# A nanobody against DNA polymerase I from Eubacteriales

Target, possibly a single domain of the polymerase: MKTLSIDIETYSDVPLQKTGVYRYVESPDFEILLFAYSVDNQPVQVIDLACGEQIPKEILLALEDECVIKWAFNATFERICLSRFLGYPTGEYLKPESWRCSMIWSATMGLPLSLEGVTNQKAL

Starting nanobody: EVQLVESGGGLVQAGGSLRLSCAASGSISDGDVMGWYRQAPGKQRVVVASILGEDVTKYSNSVKGRFTISRDNAKNTVYLQMNSLKPEDTAVYYCWLGGGRGRNYWGQGTQVTVSS

Here is the predicted structure of the unmutated complex.
């Protein structure tokens, strides 16, 4: 695995635009609802976490593997959210060096190309 | 649905050891992240240790080298071995399951008290 492209949908009772991502993920109500990914530009897989589907362990390990390049539309958002999801202690996060931003990934996933539709939290 | 039940808390003198256990009453998988939070009086609940599957562990700086998290998937159980306990470790310890799933699950908590 050389690359992993990622998109997530999340929920928190804390407004992302007012507080920033670091406070957003520390809410007890923070959840990741959907996890979409592509390994090495292969077809997109969608994991519906809200319906009880589970991310494969290989993919979770790839998030922590600095040899795997992670692509996302706003990589800081995905990185910080996934750090909380992976059980990192407060104030500790996935290292940013293997994370990169791409607007093309969001278009490939079929998501809207609006900053609000891709970079902001979505309920559901 | 998963229910989590902690055990192994109690009163111990500084320098002593305790082992916490958390039994899950539902299916857990190698892709789940489990762990332990603690909440001291008047403070927020914070992550102490977490484990992905049976082998990828994370520890807060305050417990590194003293605490060991482990997990036995055959028994649906996660453990926290706590050595060289300090009064600052006094808290309610909560079992947590969250990573790999869309919902957080919490145990009821077990009190750990470390006397000087």
């Amino acid at each position: 695995m050389k690359t992993l492209s990622i998109d997530i949908e999340t929920y928190s009772d804390v407004p992302l635009q007012k507080t920033g991502v670091y406070r957003y993920v520390e809410s007890p109500d923070f959840e990741i609802l959907l996890f979409a990914y592509s390994v090495d530009n292969q077809p997109v897989q969608v994991i519906d976490l809200a319906c009880g589907e589970q991310i494969p362990k290989e993919i979770l390990l790839a998030l922590e593997d600095e040899c795997v390049i992670k692509w996302a539309f706003n990589a800081t958002f995905e990185r910080i959210c996934l750090s909380r999801f992976l059980g990192y202690p407060t104030g500790e996060y996935l290292k940013p060096e293997s994370w990169r931003c791409s607007m093309i990934w969001s278009a490939t996933m079929g998501l809207p190309l609006s900053l609000e539709g891709v970079t902001n939290q979505k309920a559901l | 649905e998963v229910q989590l039940v902690e055990s192994g808390g109690g009163l111990v003198q500084a320098g002593g050891s305790l082992r916490l256990s958390c039994a899950a009453s539902g299916s857990i998988s190698d892709g789940d992240v489990m762990g332990w939070y603690r909440q001291a009086p008047g403070k927020q609940r914070v992550v102490v240790a977490s484990i992905l599957g049976e082998d990828v562990t994370k520890y807060s700086n305050s417990v590194k080298g003293r605490f060991t998290i482990s997990r036995d998937n055959a028994k649906n159980t996660v453990y926290l071995q706590m050595n060289s306990l300090k009064p600052e470790d006094t808290a309610v310890y909560y079992c947590w399951l969250g990573g790999g799933r869309g919902r957080n699950y919490w145990g009821q908590g077990t009190q750990v008290t470390v006397s000087s």

## The site

The site spans helices and loops around target Lys57 and Gly87. Nanobody Asp30 and Asp55 form salt bridges with target Lys57, while nanobody Val33, Val47, Leu52 and Trp96 rest against target Leu86, Pro89, Leu60 and Gly87, respectively. Numbering is sequential along each chain, not by an antibody scheme.

All structures and effects here are computed from predicted interfaces, not measured. Each candidate is compared with the parent sequence, the best design so far.

## CDR1 and CDR2

Asp30Glu with Gly53Ala: a much worse binder, by prediction. Both parent residues sit by target Lys57, Asp30 pairing with it and Gly53 grazing it. Glutamate keeps the charge, while alanine restricts the backbone. The candidate has no reliable pose, so its contacts are unknown.

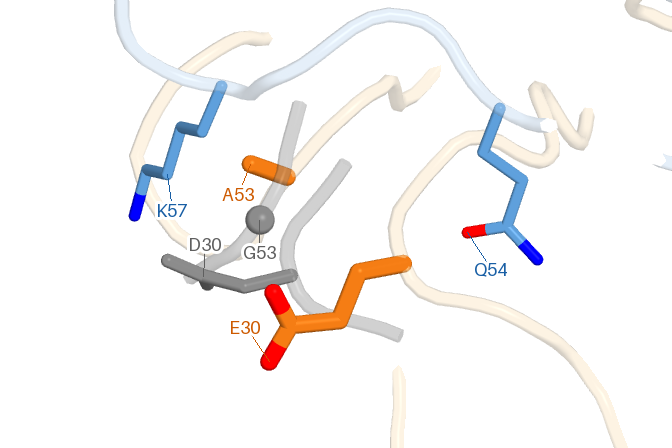
Asp30Glu and Gly53Ala near target Gln54 and Lys57, with old side chains gray, new ones orange and target residues blue. Throughout, dashed lines are the polar contacts of just the one model drawn; a bond that most other predictions lack is treated as absent in the text.

The Asp30Ser, Lys58Arg variant, modelled with the target, is seemingly far weaker. Serine cannot replace the salt bridge to target Lys57. Lys58 pairs with target Glu64 and lies against Tyr88; arginine keeps its charge but changes its shape. No dependable pose emerges.

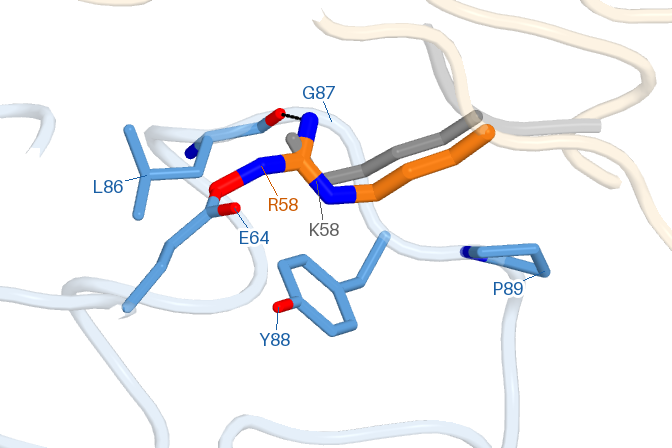
Lys58Arg beside target Glu64 and Tyr88.

For binding, Ser29Tyr with Tyr59Phe is predicted to be very harmful. Ser29 hydrogen-bonds to target Gln54, whereas Tyr59 only brushes target Pro89 and Glu92. A bulky ring may not suit the serine's place, though the pose is too uncertain to tell.

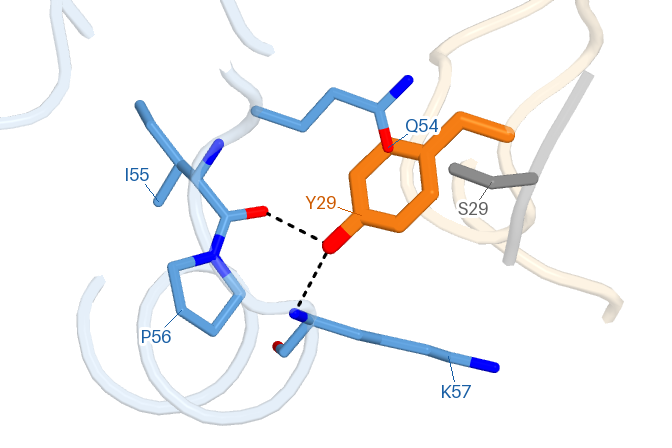
Ser29Tyr near target Gln54 and Lys57.

## The CDR3 edge

Tyr59Gly with Gly102Ile: a far poorer predicted binder. Tyr59 is peripheral, and Gly102 just reaches target Glu31, Ile32 and Leu49. Those light contacts explain little, and the new pose is unresolved. Moving a glycine from one loop to another may disturb both.

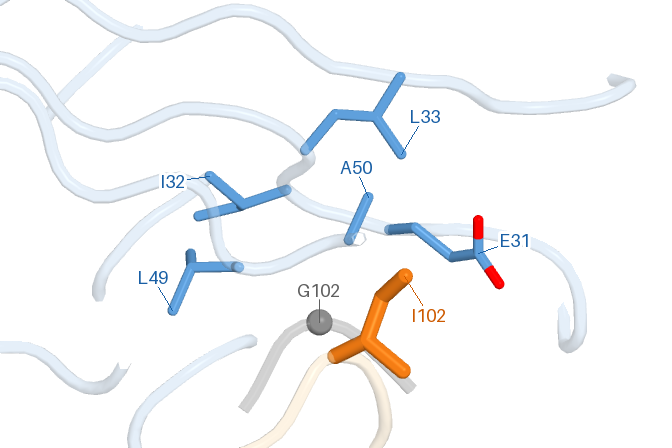
Gly102Ile near target Glu31, Ile32 and Leu49.

The Gly102Trp, Asn104Asp variant is seemingly weaker in the model. Tryptophan adds bulk by target Ile32, and aspartate adds charge where Asn104 skims target Pro28 and Phe30. Without a trustworthy pose, crowding at 102 is only a guess.

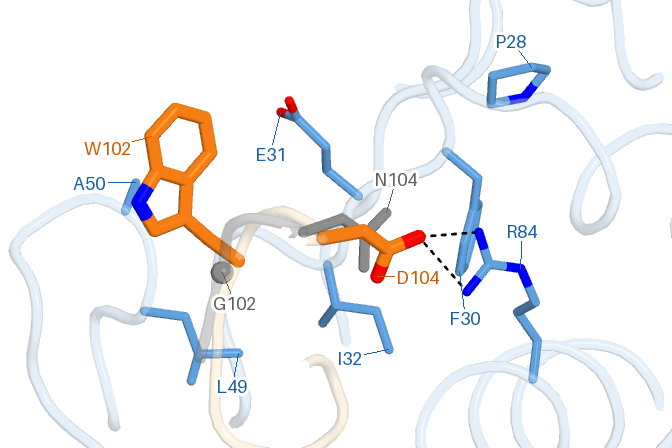
Gly102Trp and Asn104Asp near target Phe30, Ile32 and Arg84.

## The polar contacts

For binding, Asp30Asn with Lys58Tyr is computed to be severely damaging. Both swaps remove a charge, forfeiting the salt bridges to target Lys57 and Glu64. That plausibly explains why the candidate finds no settled position.

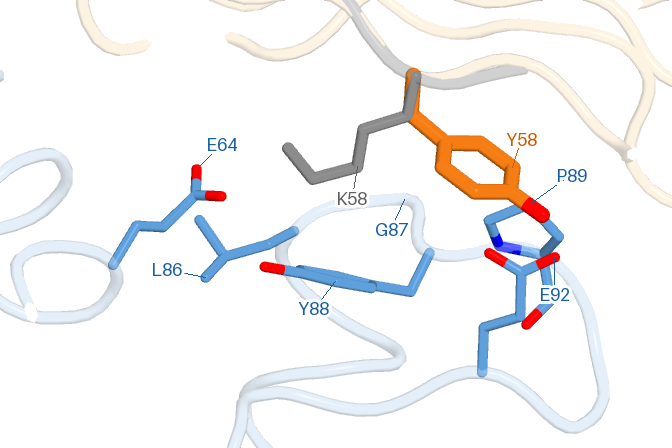
Lys58Tyr, laid onto the parent's pose, beside target Glu64 and Tyr88.

Asp30Thr with Ser50Leu: a much worse binder in the calculation. Threonine offers target Lys57 no charge, and leucine cannot reproduce Ser50's hydrogen bond to the backbone of target Gly87. Either loss could underlie the uncertain pose.

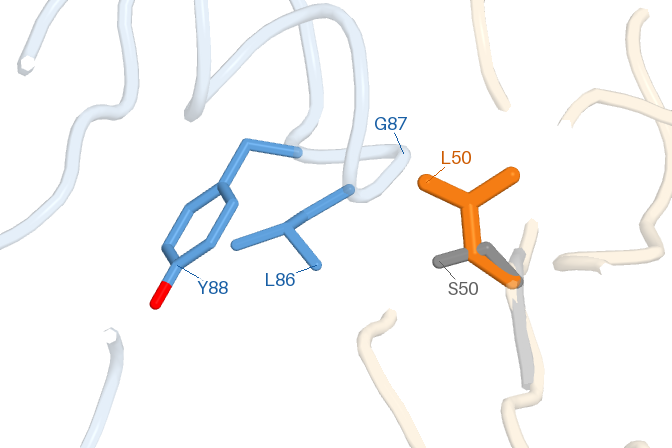
Ser50Leu, laid onto the parent's pose, near target Leu86, Gly87 and Tyr88.

The modelled Asp30Phe, Asp32Gln variant appears far weaker. CDR1 loses the acid facing target Lys57 and the one hydrogen-bonded to target Gln54. Glutamine can still form hydrogen bonds, but no credible pose shows whether it does.

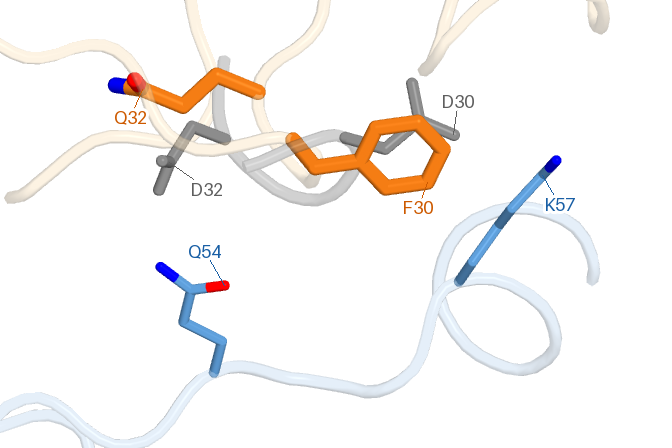
Asp30Phe and Asp32Gln beside target Gln54 and Lys57.

For binding, Asp32Pro with Lys58Arg is expected to be very detrimental. Proline stiffens CDR1 and gives up the side-chain bond to target Gln54. Arginine could still pair with target Glu64, but placement is again unreliable and its own effect remains untested.

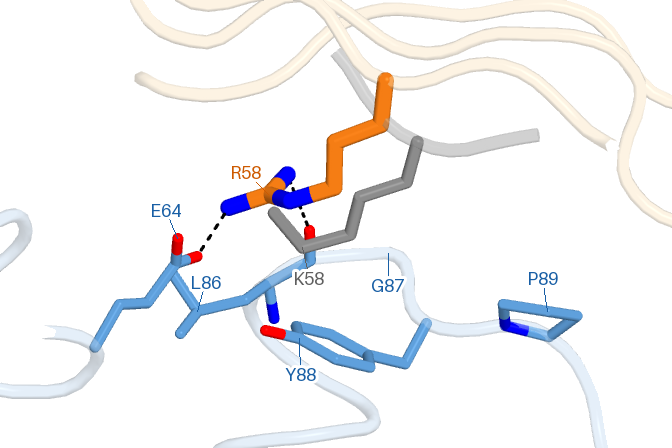
Lys58Arg near target Glu64, Tyr88 and Pro89.

## CDR3 and the other loops

Lys58Leu with Gly100Asp: predicted to bind far worse. Leucine cannot pair with target Glu64. Gly100 lightly touches target Leu49, Glu53, Gln54, Ile55 and Phe85, where an acid might be crowded or repelled. The model cannot place the candidate with confidence.

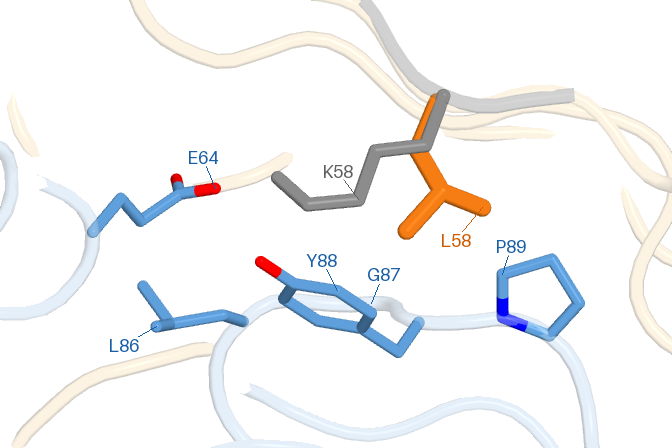
Lys58Leu, laid onto the parent's pose, beside target Glu64 and Tyr88.

The Gly99Arg, Arg101Ser variant, modelled with the target, looks much weaker. Both parent residues graze target Phe85, and Arg101 also nears Leu49 and Gln54. The net charge is unchanged, so loop shape may be responsible, although no firm pose supports this.

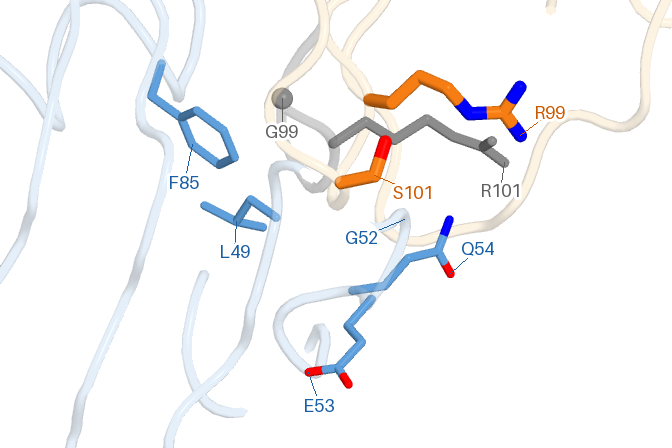
Gly99Arg and Arg101Ser near target Leu49, Gln54 and Phe85.

For binding, Asp32Ala with Arg103Glu is predicted to do great harm. Alanine drops the hydrogen bond to target Gln54. Arg103 sits at the fringe of target Glu31, which may repel an incoming glutamate. The resulting pose is doubtful.

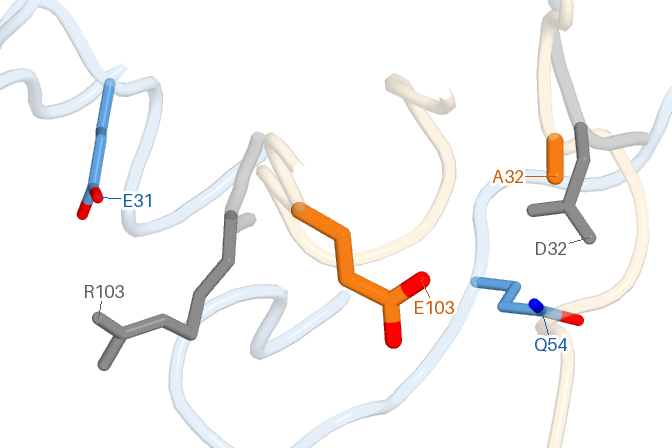
Asp32Ala and Arg103Glu, laid onto the parent's pose, near target Gln54 and Glu31.

Lys58Met with Gly100Phe: a far worse computed binder. Methionine resembles lysine's long stem but lacks the charge for target Glu64, and a ring may not fit beside target Ile55 and Phe85. Its contacts cannot be established.

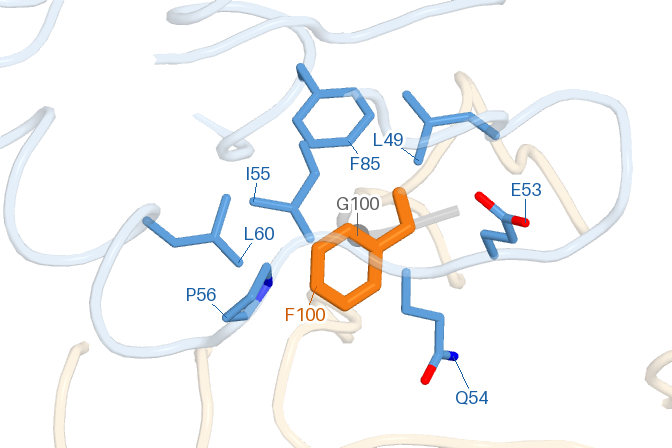
Gly100Phe, laid onto the parent's pose, among target Leu49, Ile55 and Phe85.

The Asp30Glu, Arg103Lys variant, modelled with the target, is seemingly a much stronger binder. Glu30 retains the packing and salt bridge with target Lys57, and Lys103 settles against target Glu31, which arginine only brushed. Nearby, nanobody Gly100 gains a backbone-to-backbone hydrogen bond with target Ile55, and Arg101 rests on target Gln54.

CDR3 apparently seats more closely, though neither swap can take sole credit. Since Glu30 is tolerated here, suspicion for the first candidate shifts toward Gly53Ala. Both swaps enter the parent sequence.

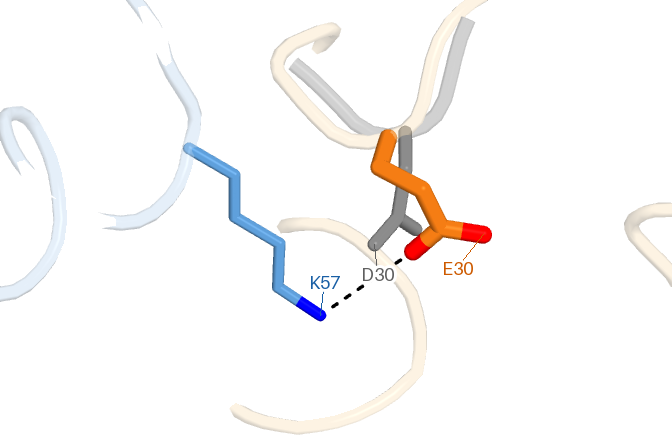
Asp30Glu beside target Lys57.

For binding, Val56Leu with Asn104Glu is predicted to be beneficial. Val56 hardly reaches target Leu61 and Glu64, whereas the longer leucine packs against Glu64. Asn104 by now lies on target Phe85; glutamate keeps that contact and adds a salt bridge with target Arg84. Extra reach may help both positions, with charge also helping at 104. Both swaps carry forward.

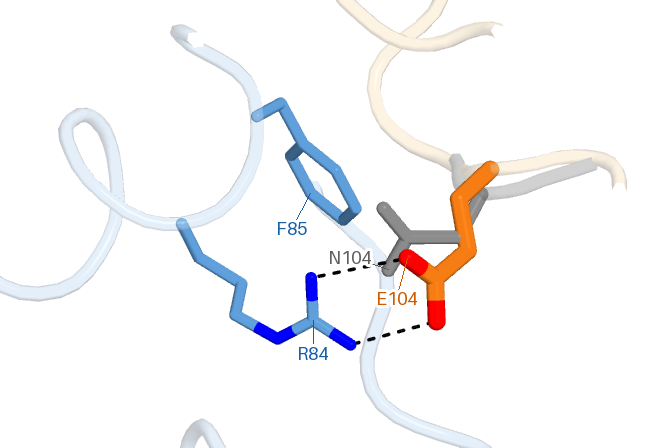
Asn104Glu beside target Arg84 and Phe85.

Gly99Asp with Arg101Gly: a much worse predicted binder. In this parent, Gly99 shares a backbone hydrogen bond with target Phe85, and Arg101 leans on target Gln54. Aspartate may distort the former, while glycine removes the latter side chain. No convincing pose results, and the parent stands.

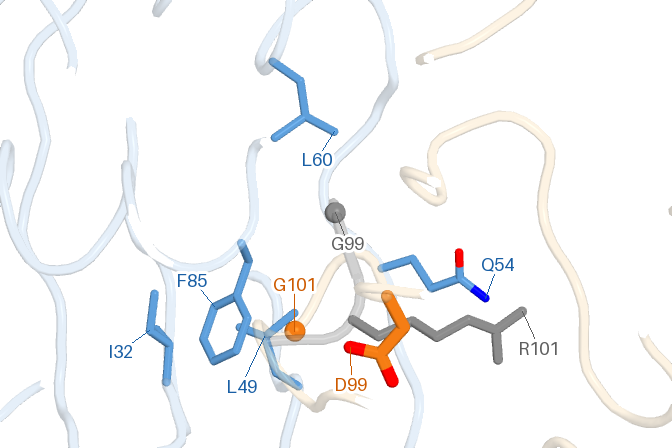
Gly99Asp and Arg101Gly, laid onto the parent's pose, near target Gln54 and Phe85.

## The whole interface

The best design carries Asp30Glu, Val56Leu, Arg103Lys and Asn104Glu. It has a confidently modelled interface and is predicted to bind far better than the starting nanobody.

Its sequence: EVQLVESGGGLVQAGGSLRLSCAASGSISEGDVMGWYRQAPGKQRVVVASILGEDLTKYSNSVKGRFTISRDNAKNTVYLQMNSLKPEDTAVYYCWLGGGRGKEYWGQGTQVTVSS

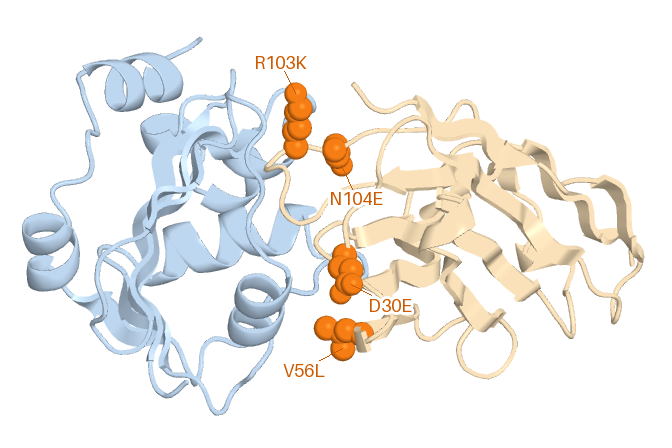
The final complex, with the target pale blue, the nanobody pale orange and the four swapped side chains as orange spheres.

The predictions favor matched charges: acids at nanobody 30 and 55 for target Lys57, lysine at 58 for target Glu64, glutamate at 104 for target Arg84, and lysine at 103 beside target Glu31. Nonpolar side chains at nanobody 33, 47, 52 and 96 cover target Leu60, Leu61 and the stretch from Phe85 to Pro89, while Leu56 reaches target Glu64. Small serines at nanobody 29 and 50 hydrogen-bond to target Gln54 and Gly87.

The models also favor a CDR3 that binds through its backbone. Nanobody Gly99, Gly100 and Gly102 hydrogen-bond to the backbones of target Phe85, Ile55 and Ile32, respectively, with Arg101 lying against target Gln54.

The predictions argue against adding side chains at those glycines, neutralizing 30 or 58, and placing an acid at 103. Because every candidate carries two swaps, these cautions reflect patterns rather than isolated effects.